Scientist: The target is an N-acetyltransferase from Lactobacillaceae, perhaps only one domain of it. Enzymes of this kind move an acetyl group from acetyl-CoA onto an amine.
Target sequence: MIQLPKNIYFVIDARCGDYQRVAELLNQFGLNDGDENVQRATFNASHGVAFLYDGDRLIGCGRVLSDGISQAAIYNIAIDVGYHGQHLGQALMQHFIERYRACNIILYTHPETIGWYEKIGFHKMNTGLAIFAPSSAAWMQSEGFFE
The binder is a nanobody, numbered straight along the chain.
Starting binder: DVQLVESGGGLVQAGGSLRVSCAASGRTSSLNTMGWFRQAPGKEREFVAAIELDSGRTYYADSVKGRFTISRDSAKNTVYLQMNSLKPEDTAVYYCAAYLRANRPAPLALPDLHYWGQGTQVTVSS

Predicted structure:
Amino acid sequence: MIQLPKNIYFVIDARCGDYQRVAELLNQFGLNDGDENVQRATFNASHGVAFLYDGDRLIGCGRVLSDGISQAAIYNIAIDVGYHGQHLGQALMQHFIERYRACNIILYTHPETIGWYEKIGFHKMNTGLAIFAPSSAAWMQSEGFFE
Amino acid sequence: DVQLVESGGGLVQAGGSLRVSCAASGRTSSLNTMGWFRQAPGKEREFVAAIELDSGRTYYADSVKGRFTISRDSAKNTVYLQMNSLKPEDTAVYYCAAYLRANRPAPLALPDLHYWGQGTQVTVSS
Repeated sequence: MIQLPKNIYFVIDARCGDYQRVAELLNQFGLNDGDENVQRATFNASHGVAFLYDGDRLIGCGRVLSDGISQAAIYNIAIDVGYHGQHLGQALMQHFIERYRACNIILYTHPETIGWYEKIGFHKMNTGLAIFAPSSAAWMQSEGFFE
Repeated sequence: DVQLVESGGGLVQAGGSLRVSCAASGRTSSLNTMGWFRQAPGKEREFVAAIELDSGRTYYADSVKGRFTISRDSAKNTVYLQMNSLKPEDTAVYYCAAYLRANRPAPLALPDLHYWGQGTQVTVSS
């Protein structure tokens, strides 16, 4: 179990998210080109969210689409670049894995990051199928997400 | 895969300047952000600076703001850290780091750094 640094804590209420910071955080890694309003909408529509704060500063985020019963899909995991190397991404993932332990938990990720998720307990899914939105499909194909 | 090679470390007097560089090779089109971390003996590795390769947006640890400048070359596969007004407490091994491009609008989980260089020693004498 990853123990958080003393000044870093979880917030799990979507109403308490700093969505300007969420948008900035996701953009550090090219995760989403949506603005504060898009992030507020998607996170508030999610069954579960988690933010990591250092004092008043949002430094990590993630969200889960789920029925809360049997299926969970994880999205938008990001840690502020200045906080990497402290296992915070693992702590965030462990939070969701425990919270949704009664569900099948799925995600998709860049091919180069599959190994990271395998180390924390995920298995490659041989029977995954997807139709990706036109706005992302060309880049995803060129990066090896499918085909 | 991506390979990262640092260069430019050395010995410098307090108040002096030094420039380190990191060249990325291999599958560099996957990279979104590159940056620098450092580790002094007996301490945890700490963030120094990062730059988004496409936009040029930069991020700095508070301890180096105003003294260090990160930049990138026009090909966006080499980053530089210009370190001015160096202090003995800046003595450390400086590691280059590179982060995979996750995607717009297909949200990914990208939890931690993916590639590290082998490090270059920077020593600041008093």
What does the site look like?

Colleague: It mixes aromatic and greasy surface (target Phe29, Val81, Trp116, Tyr117, Trp139) with two acidic residues, Glu112 and Glu143. Loops and strand ends, such as Gly30 and Asn76 to Ile79, offer backbone for hydrogen bonding. The structures are computed models, and every verdict on binding is a prediction from scoring the modelled interface, not a measurement.

Scientist: The first step puts glutamate in place of Arg27 in CDR1, leucine in place of Glu52 in CDR2 and methionine in place of Arg101 in CDR3. What did the old residues do?

Colleague: Binder Arg27 forms salt bridges with target Glu112 and Glu143 and hydrogen-bonds to the backbone of Glu143. Glu52 only grazes target Asn27 and Gln28, while Arg101 lies against target Trp139. Together, the mutations are predicted to diminish binding, so the start remains the running best. The variant's placement is too uncertain to read new contacts. Glutamate at 27 would probably be repelled by the two target glutamates, but the three changes can't be separated.

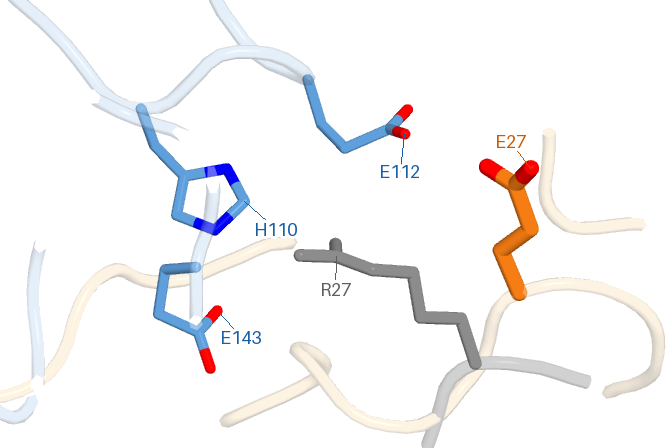
Glutamate in place of Arg27, near target His110, Glu112 and Glu143; the old side chain is gray, the new one orange and the target's residues blue. In every panel, a dashed line is a polar contact in that particular model; a bond that most other predictions lack is treated as absent in the text.

Scientist: Next, from the same start, glutamine in place of Arg27 and aspartate in place of Glu52?

Colleague: The same salt bridges are at stake at 27, and the same faint contact at 52. The modelled interface deteriorates, and the start is kept. Again no dependable placement emerges. Glutamine is neutral, so it can't replace arginine's salt bridges, which may be part of the loss.

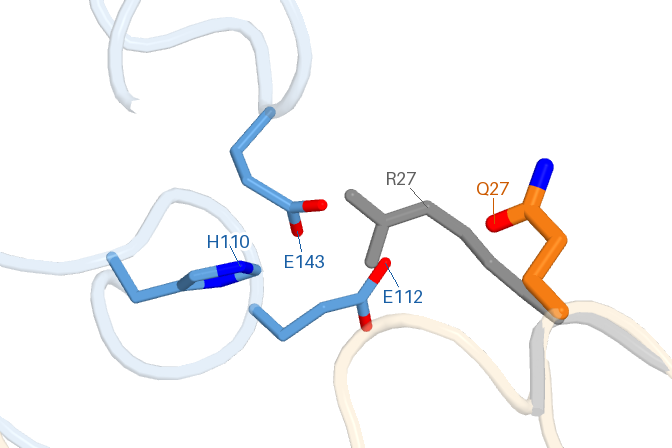
Glutamine in place of Arg27, laid onto the earlier design's pose, with target His110, Glu112 and Glu143.

Scientist: Then threonine in place of Leu31, tyrosine in place of Asn32 and glutamine in place of Glu52?

Colleague: Leu31 has no lasting target contact. The Asn32 side chain hydrogen-bonds to the backbone of target Gln28 and rests on Phe29; Glu52 is still peripheral. This combination is predicted to impair binding, leaving the start in place. The model can't position it reliably, and nothing in the contacts shows which mutation matters.

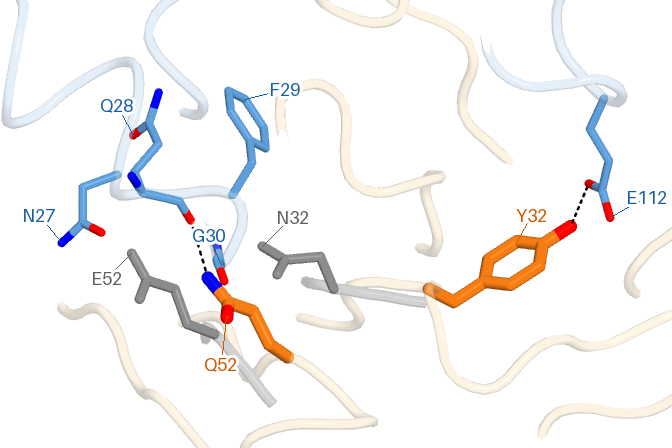
Tyrosine in place of Asn32 and glutamine in place of Glu52, near target Asn27, Gln28, Phe29, Gly30 and Glu112.

Scientist: The fourth step has glutamate in place of Arg27 and glycine in place of Tyr99, in CDR3.

Colleague: Arg27 holds the two target glutamates, and Tyr99 packs against target Phe29, Val81 and His84. Predicted affinity is lower, so the start stands. New contacts can't be trusted here either. Glycine has no aromatic ring to cover that patch, and glutamate reverses a useful charge; either could contribute.

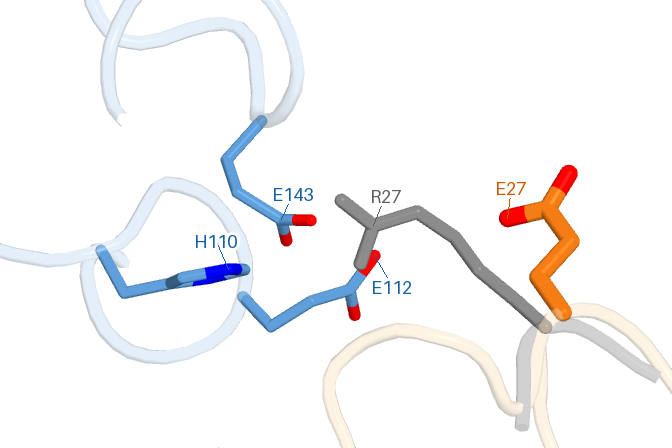
Glutamate in place of Arg27, laid onto the earlier design's pose, with target His110, Glu112 and Glu143.

Scientist: Now four mutations: tyrosine in place of Asn32, phenylalanine in place of Leu100, glycine in place of Asn103 and alanine in place of Pro111.

Colleague: Asn32 contacts target Gln28 and Phe29. Leu100 packs on His110 and Glu112, Asn103 pairs backbone to backbone with Gly30 and touches Trp139, and Pro111 covers Gly89, Trp116 and Tyr117. The modelled interaction gets stronger, and all four changes carry forward. Tyr32 now spreads over target Gln28, Phe29 and Gly30, and Phe100 keeps Leu100's contacts. Gly103 touches only lightly, and Ala111 gives up Tyr117. Elsewhere, Tyr99 gains a hydrogen bond to His84, while Arg27 loses its salt bridge with Glu143. Tyrosine's larger aromatic surface may help at 32, but the credit belongs to the group.

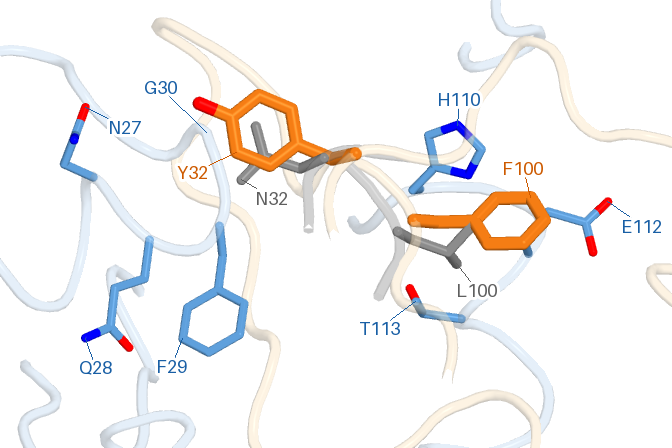
Tyrosine in place of Asn32 and phenylalanine in place of Leu100, with target Asn27, Gln28, Phe29, Gly30, His110, Glu112 and Thr113.

Scientist: On that design, lysine in place of Arg27, isoleucine in place of Thr33, tyrosine in place of Gly103 and glycine in place of Tyr115?

Colleague: Arg27 is now only loosely near target Glu112. The Thr33 side chain hydrogen-bonds to the backbone of Gln28, Gly103 makes light contacts, and Tyr115 hydrogen-bonds to Glu112. This set is predicted to diminish binding sharply, and the running best is unchanged. No clear placement results. Glycine at 115 has no side chain to replace the bond to Glu112, a possible factor among four.

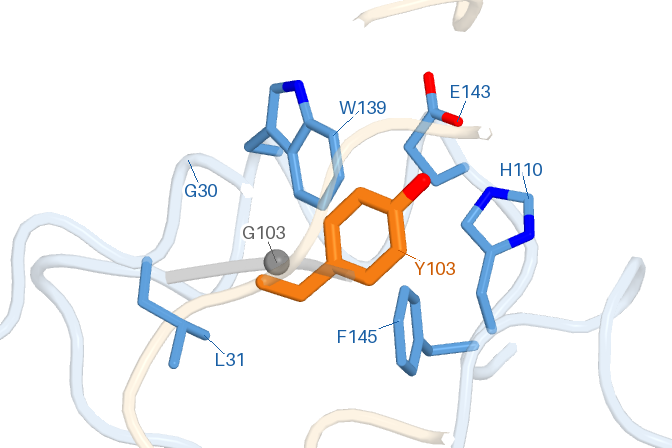
Tyrosine in place of Gly103, near target Gly30, Leu31, His110, Trp139, Glu143 and Phe145.

Scientist: And glycine in place of both Pro105 and Pro107?

Colleague: Pro105 just reaches target Ser136, and Pro107 packs on Tyr75 and Tyr108. The modelled interface improves, so both glycines stay. Gly105 pairs backbone to backbone with target Asn76, and the backbone of Gly107 hydrogen-bonds to Thr109 and Tyr117. Neighbouring Ala106 also pairs with Asn76, and Gly103 with Gly30. Glycine is more flexible than proline, which probably lets this stretch of CDR3 follow the target's backbone.

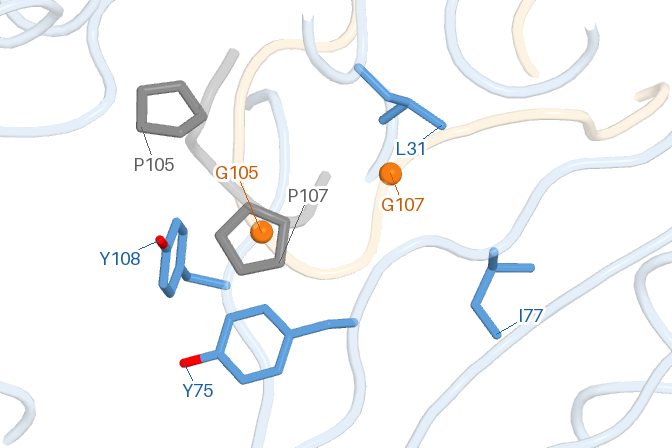
Glycine in place of Pro107 and Pro105, with the old binder laid onto the new pose and target Leu31, Tyr75, Ile77 and Tyr108.

Scientist: Next come aspartate in place of Tyr59 in CDR2 and leucine in place of Gly103.

Colleague: Tyr59 packs on target Gln28 and Val81, and Gly103 has its backbone pairing with Gly30. Predicted affinity is much lower, and the running best holds. The new contacts are unreadable. Aspartate would put a charge where an aromatic ring met greasy Val81, a plausible but unisolated cause.

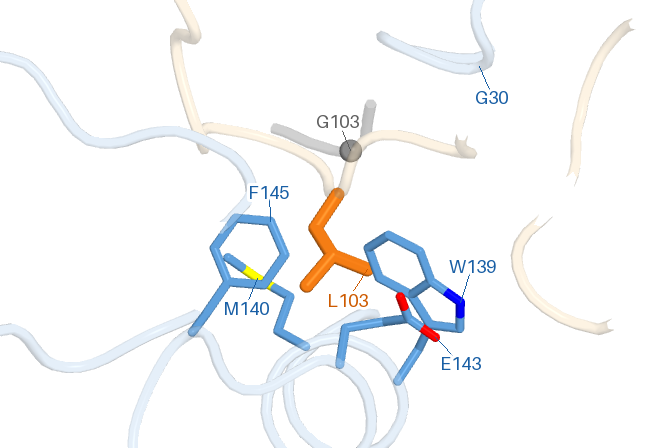
Leucine in place of Gly103, laid onto the earlier design's pose, with target Gly30, Trp139, Met140, Glu143 and Phe145.

Scientist: What about isoleucine in place of Ala50, serine in place of Ala102 and glutamate in place of Ala106?

Colleague: Ala50 touches target Val81. Ala102 pairs with the backbone of Phe29 and packs on Phe29 and Leu31, while Ala106 pairs with Asn76, Ile77 and Tyr108 and rests on Leu107 and Tyr117. The modelled interaction gets weaker, so none of these is kept. Ile50 still meets Val81, but Ser102 only brushes Leu31 and Trp139, and Glu106 keeps just a packing contact with Tyr108. Binder Tyr32 and Tyr99 lose contacts too. The bulkier, charged glutamate may disturb the backbone pairing at 106.

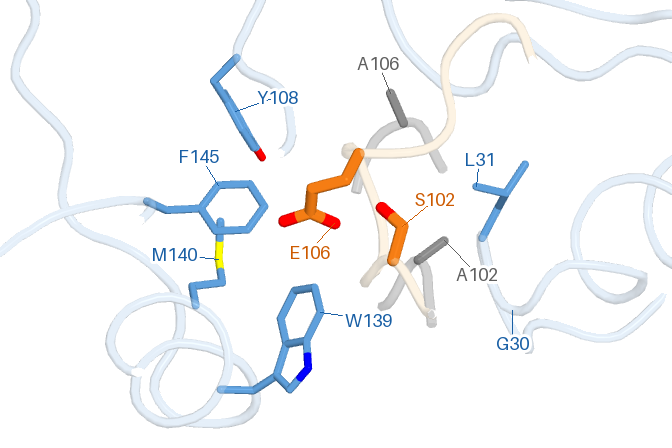
Glutamate in place of Ala106 and serine in place of Ala102, with the old binder laid onto the new pose and target Gly30, Leu31, Tyr108, Trp139, Met140 and Phe145.

Scientist: A single mutation follows: threonine in place of Leu108.

Colleague: Leu108 pairs backbone to backbone with target Ile77. Predicted binding is essentially unchanged, and the running best stays. Thr108 packs on Ile77 instead, while Ala106 loses its pairing with Asn76. This position apparently tolerates a smaller, more polar side chain.

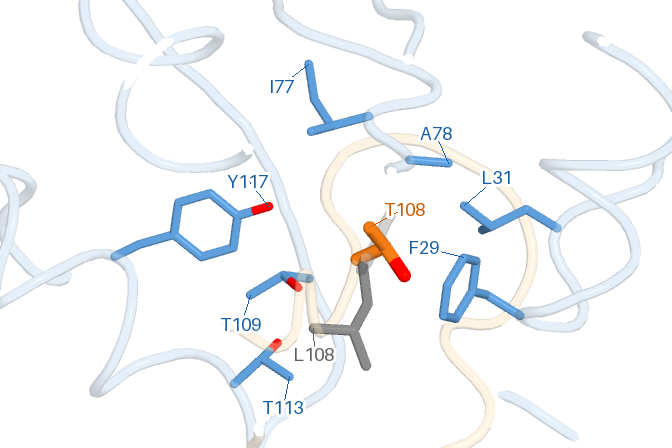
Threonine in place of Leu108, with target Phe29, Leu31, Ile77, Ala78, Thr109, Thr113 and Tyr117.

Scientist: Then tyrosine in place of Gly103 and tryptophan in place of Leu113?

Colleague: Gly103 pairs with target Gly30, and Leu113 packs on target Thr113. The pair is predicted to impair binding; the running best is retained. Tyr103 packs on Trp139 and Phe145, and Trp113 reaches Val81 and His84, with a hydrogen bond to His84. However, Tyr99 loses His84 and Thr33 loses its bond to Gln28. The large tryptophan may be displacing Tyr99.

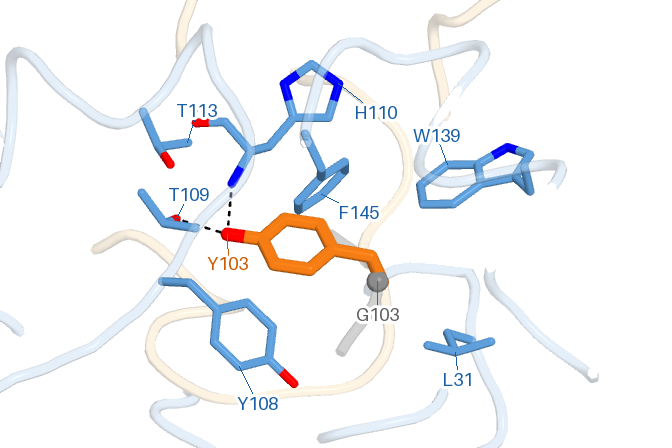
Tyrosine in place of Gly103, near target Leu31, Tyr108, Thr109, His110, Thr113, Trp139 and Phe145.

Scientist: The same tyrosine in place of Gly103 returns with glutamine in place of Leu113 and phenylalanine in place of Tyr115.

Colleague: The old contacts at 103 and 113 are as before, and Tyr115 hydrogen-bonds to target Glu112. The modelled interface neither gains nor loses appreciably, so nothing is adopted. Tyr103 packs on Ser136, Trp139 and Met140, Gln113 on Trp116, and Phe115 on Glu112 without the hydrogen bond. Arg27 swaps its Glu112 salt bridge for a bond to the Glu143 backbone. Gains and losses may simply offset.

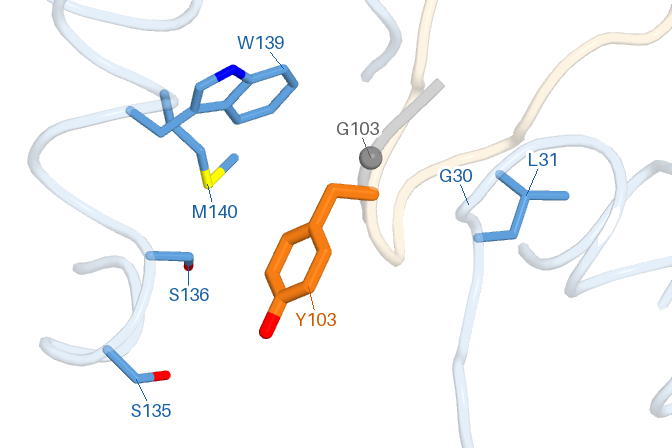
Tyrosine in place of Gly103, with target Gly30, Leu31, Ser135, Ser136, Trp139 and Met140.

Scientist: Now glutamate in place of Ser30, methionine in place of Arg57 and isoleucine in place of Leu110.

Colleague: Ser30 hydrogen-bonds to target Glu143, Arg57 hardly reaches Asn27, and Leu110 packs on Trp116. Together they are predicted to diminish binding, and the running best remains. Glu30 bonds to Trp139 but sits against Glu143, where like charges probably repel. Met57 finds no partner, and Ile110 shifts to Phe29. Gly105 and Ala106 also lose backbone pairings.

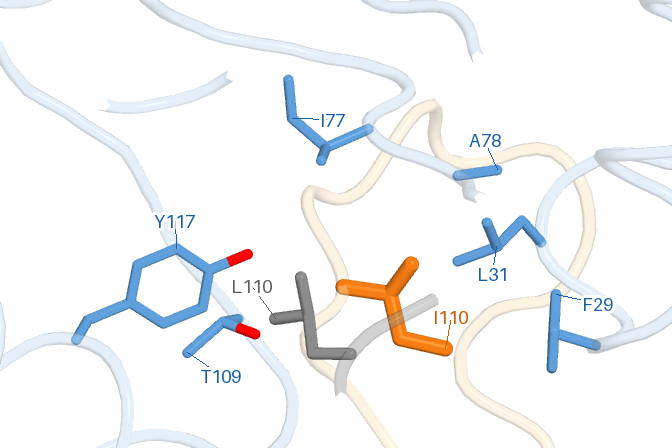
Isoleucine in place of Leu110, with the old binder laid onto the new pose and target Phe29, Leu31, Ile77, Ala78, Thr109 and Tyr117.

Scientist: Another lone mutation: leucine in place of Thr33.

Colleague: The Thr33 side chain hydrogen-bonds to the backbone of target Gln28. Leucine is predicted to boost binding by a wide margin and joins the running best. Leu33 packs on Phe29 and Val81. Greasy contact there seems worth more than the lost hydrogen bond, and this time the credit is isolated.

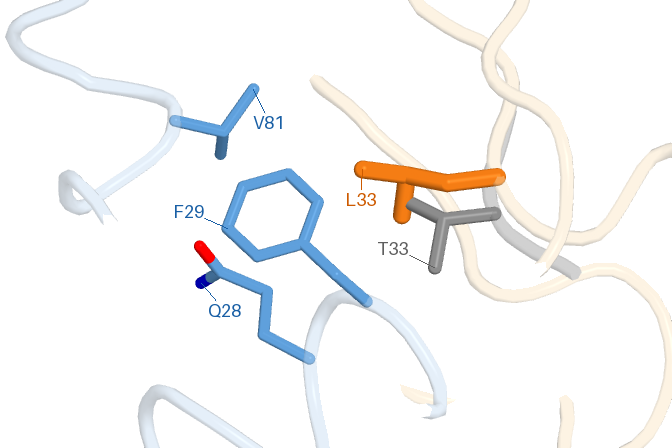
Leucine in place of Thr33, with target Gln28, Phe29 and Val81.

Scientist: With Leu33 in place, aspartate replaces Arg101, leucine Ala102 and tryptophan Ala109.

Colleague: Arg101 packs on target Gly30 and Trp139, Ala102 pairs with Phe29, and Ala109 nestles against Ile77, Gly89 and Trp116. The modelled interface deteriorates badly, so the Leu33 design stands. The whole pose shifts: Asp101 and Trp109 make only slight contacts, and Leu102 moves to His110. Tryptophan is probably too large for alanine's space, though the other two changes may share the blame.

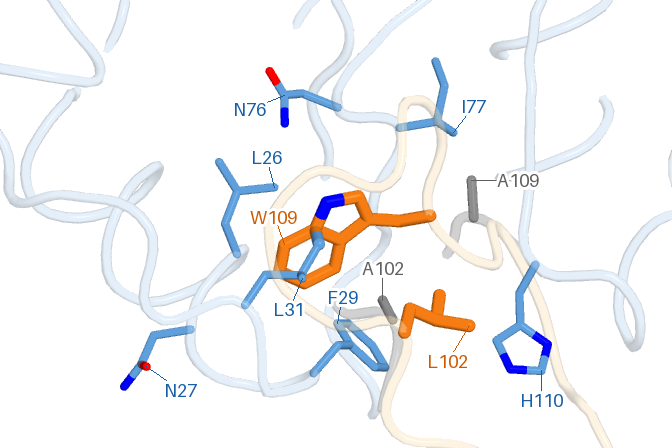
Tryptophan in place of Ala109 and leucine in place of Ala102, with the old binder laid onto the new pose and target Leu26, Asn27, Phe29, Leu31, Asn76, Ile77 and His110.

Scientist: Next, isoleucine in place of Glu52, glycine in place of Arg104 and alanine in place of His114?

Colleague: Glu52 is marginal, Arg104 packs on target Met140, and His114 on Thr113. Predicted affinity is higher, and all three mutations are kept. Ile52 now packs on Gln28, Gly104 makes light contacts, and Ala114 makes none. Leu108 gains Trp116 and Tyr117, although Phe37 and Tyr59 each lose a contact. Small, flexible glycine may help the loop settle, but the effect is shared.

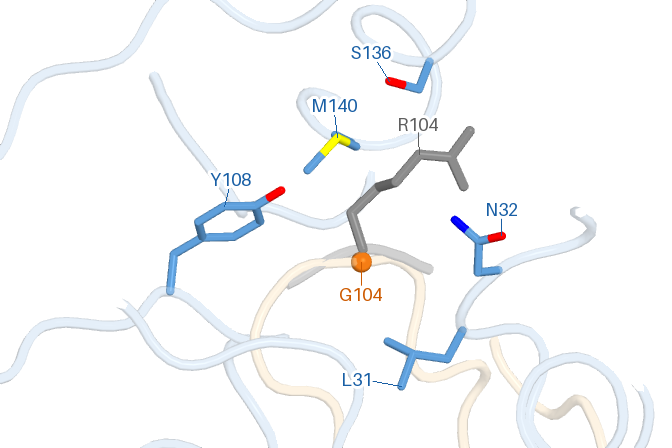
Glycine in place of Arg104, near target Leu31, Asn32, Tyr108, Ser136 and Met140.

Scientist: And glycine in place of Ala102, threonine in place of Leu108 and arginine in place of Tyr115?

Colleague: Ala102 pairs with target Phe29, Leu108 pairs with Ile77 and packs on Trp116 and Tyr117, and Tyr115 is barely in reach of Glu112. The trio is predicted to improve binding, and it carries forward. Gly102 keeps the backbone pairing, and Thr108 moves to target Thr113. Arg115 forms a salt bridge with Glu112 and hydrogen-bonds to its backbone. Opposite charges make that contact a likely contributor, though not a proven one.

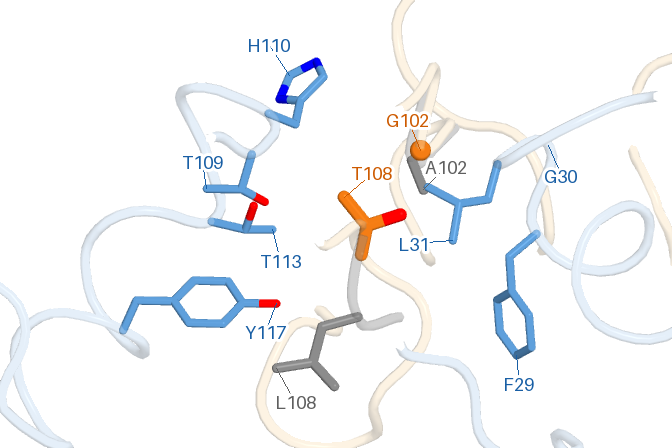
Threonine in place of Leu108 and glycine in place of Ala102, with target Phe29, Gly30, Leu31, Thr109, His110, Thr113 and Tyr117.

Scientist: So which design ends up on top?

Colleague: This last one, with a far stronger predicted interface than the start.
Final binder: DVQLVESGGGLVQAGGSLRVSCAASGRTSSLYLMGWFRQAPGKEREFVAAIILDSGRTYYADSVKGRFTISRDSAKNTVYLQMNSLKPEDTAVYYCAAYFRGGGGAGTALADLARWGQGTQVTVSS

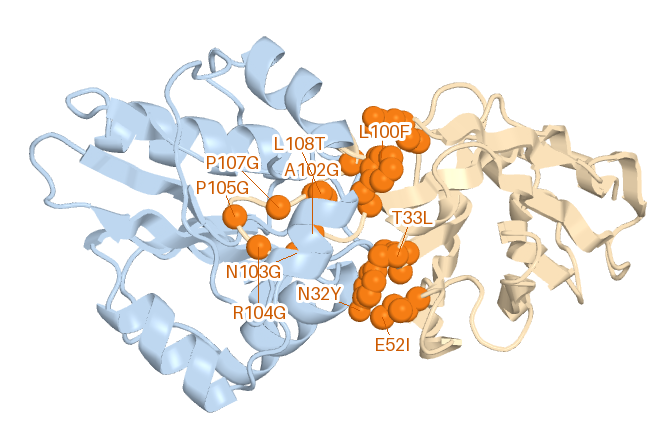
The whole final complex, with the target pale blue, the binder pale orange and the side chains that differ from the start as orange spheres.

Scientist: What, then, does this target want from a binder?

Colleague: The predictions favor positive charge facing target Glu112 and Glu143: Arg27 bridges both, and Arg115 adds a second hold on Glu112. Every replacement of Arg27 scores worse, though always in company. Added negative charge nearby, as with glutamate at 27 or 30, is best avoided.

Around target Phe29 and Val81, they favor greasy and aromatic side chains. Leu33 is the clearest lesson because it was tested alone; isoleucine there failed only within a group. Tyr99 and Tyr59 suit the same area, and Tyr32 covers Phe29, though its record in groups is mixed. Phe100 fits against His110 and Glu112.

From 102 to 107, small residues, mostly glycine, let the CDR3 backbone pair with the target. Leucine at 102 or 103 and glutamate at 106 appear only in weaker sets, while tyrosine at 103 ranges from neutral to harmful ones. Ala109 also looks best kept small. Position 108 is forgiving, and 52 remains unresolved: isoleucine belongs to a better set, while leucine, aspartate and glutamine belong to worse ones.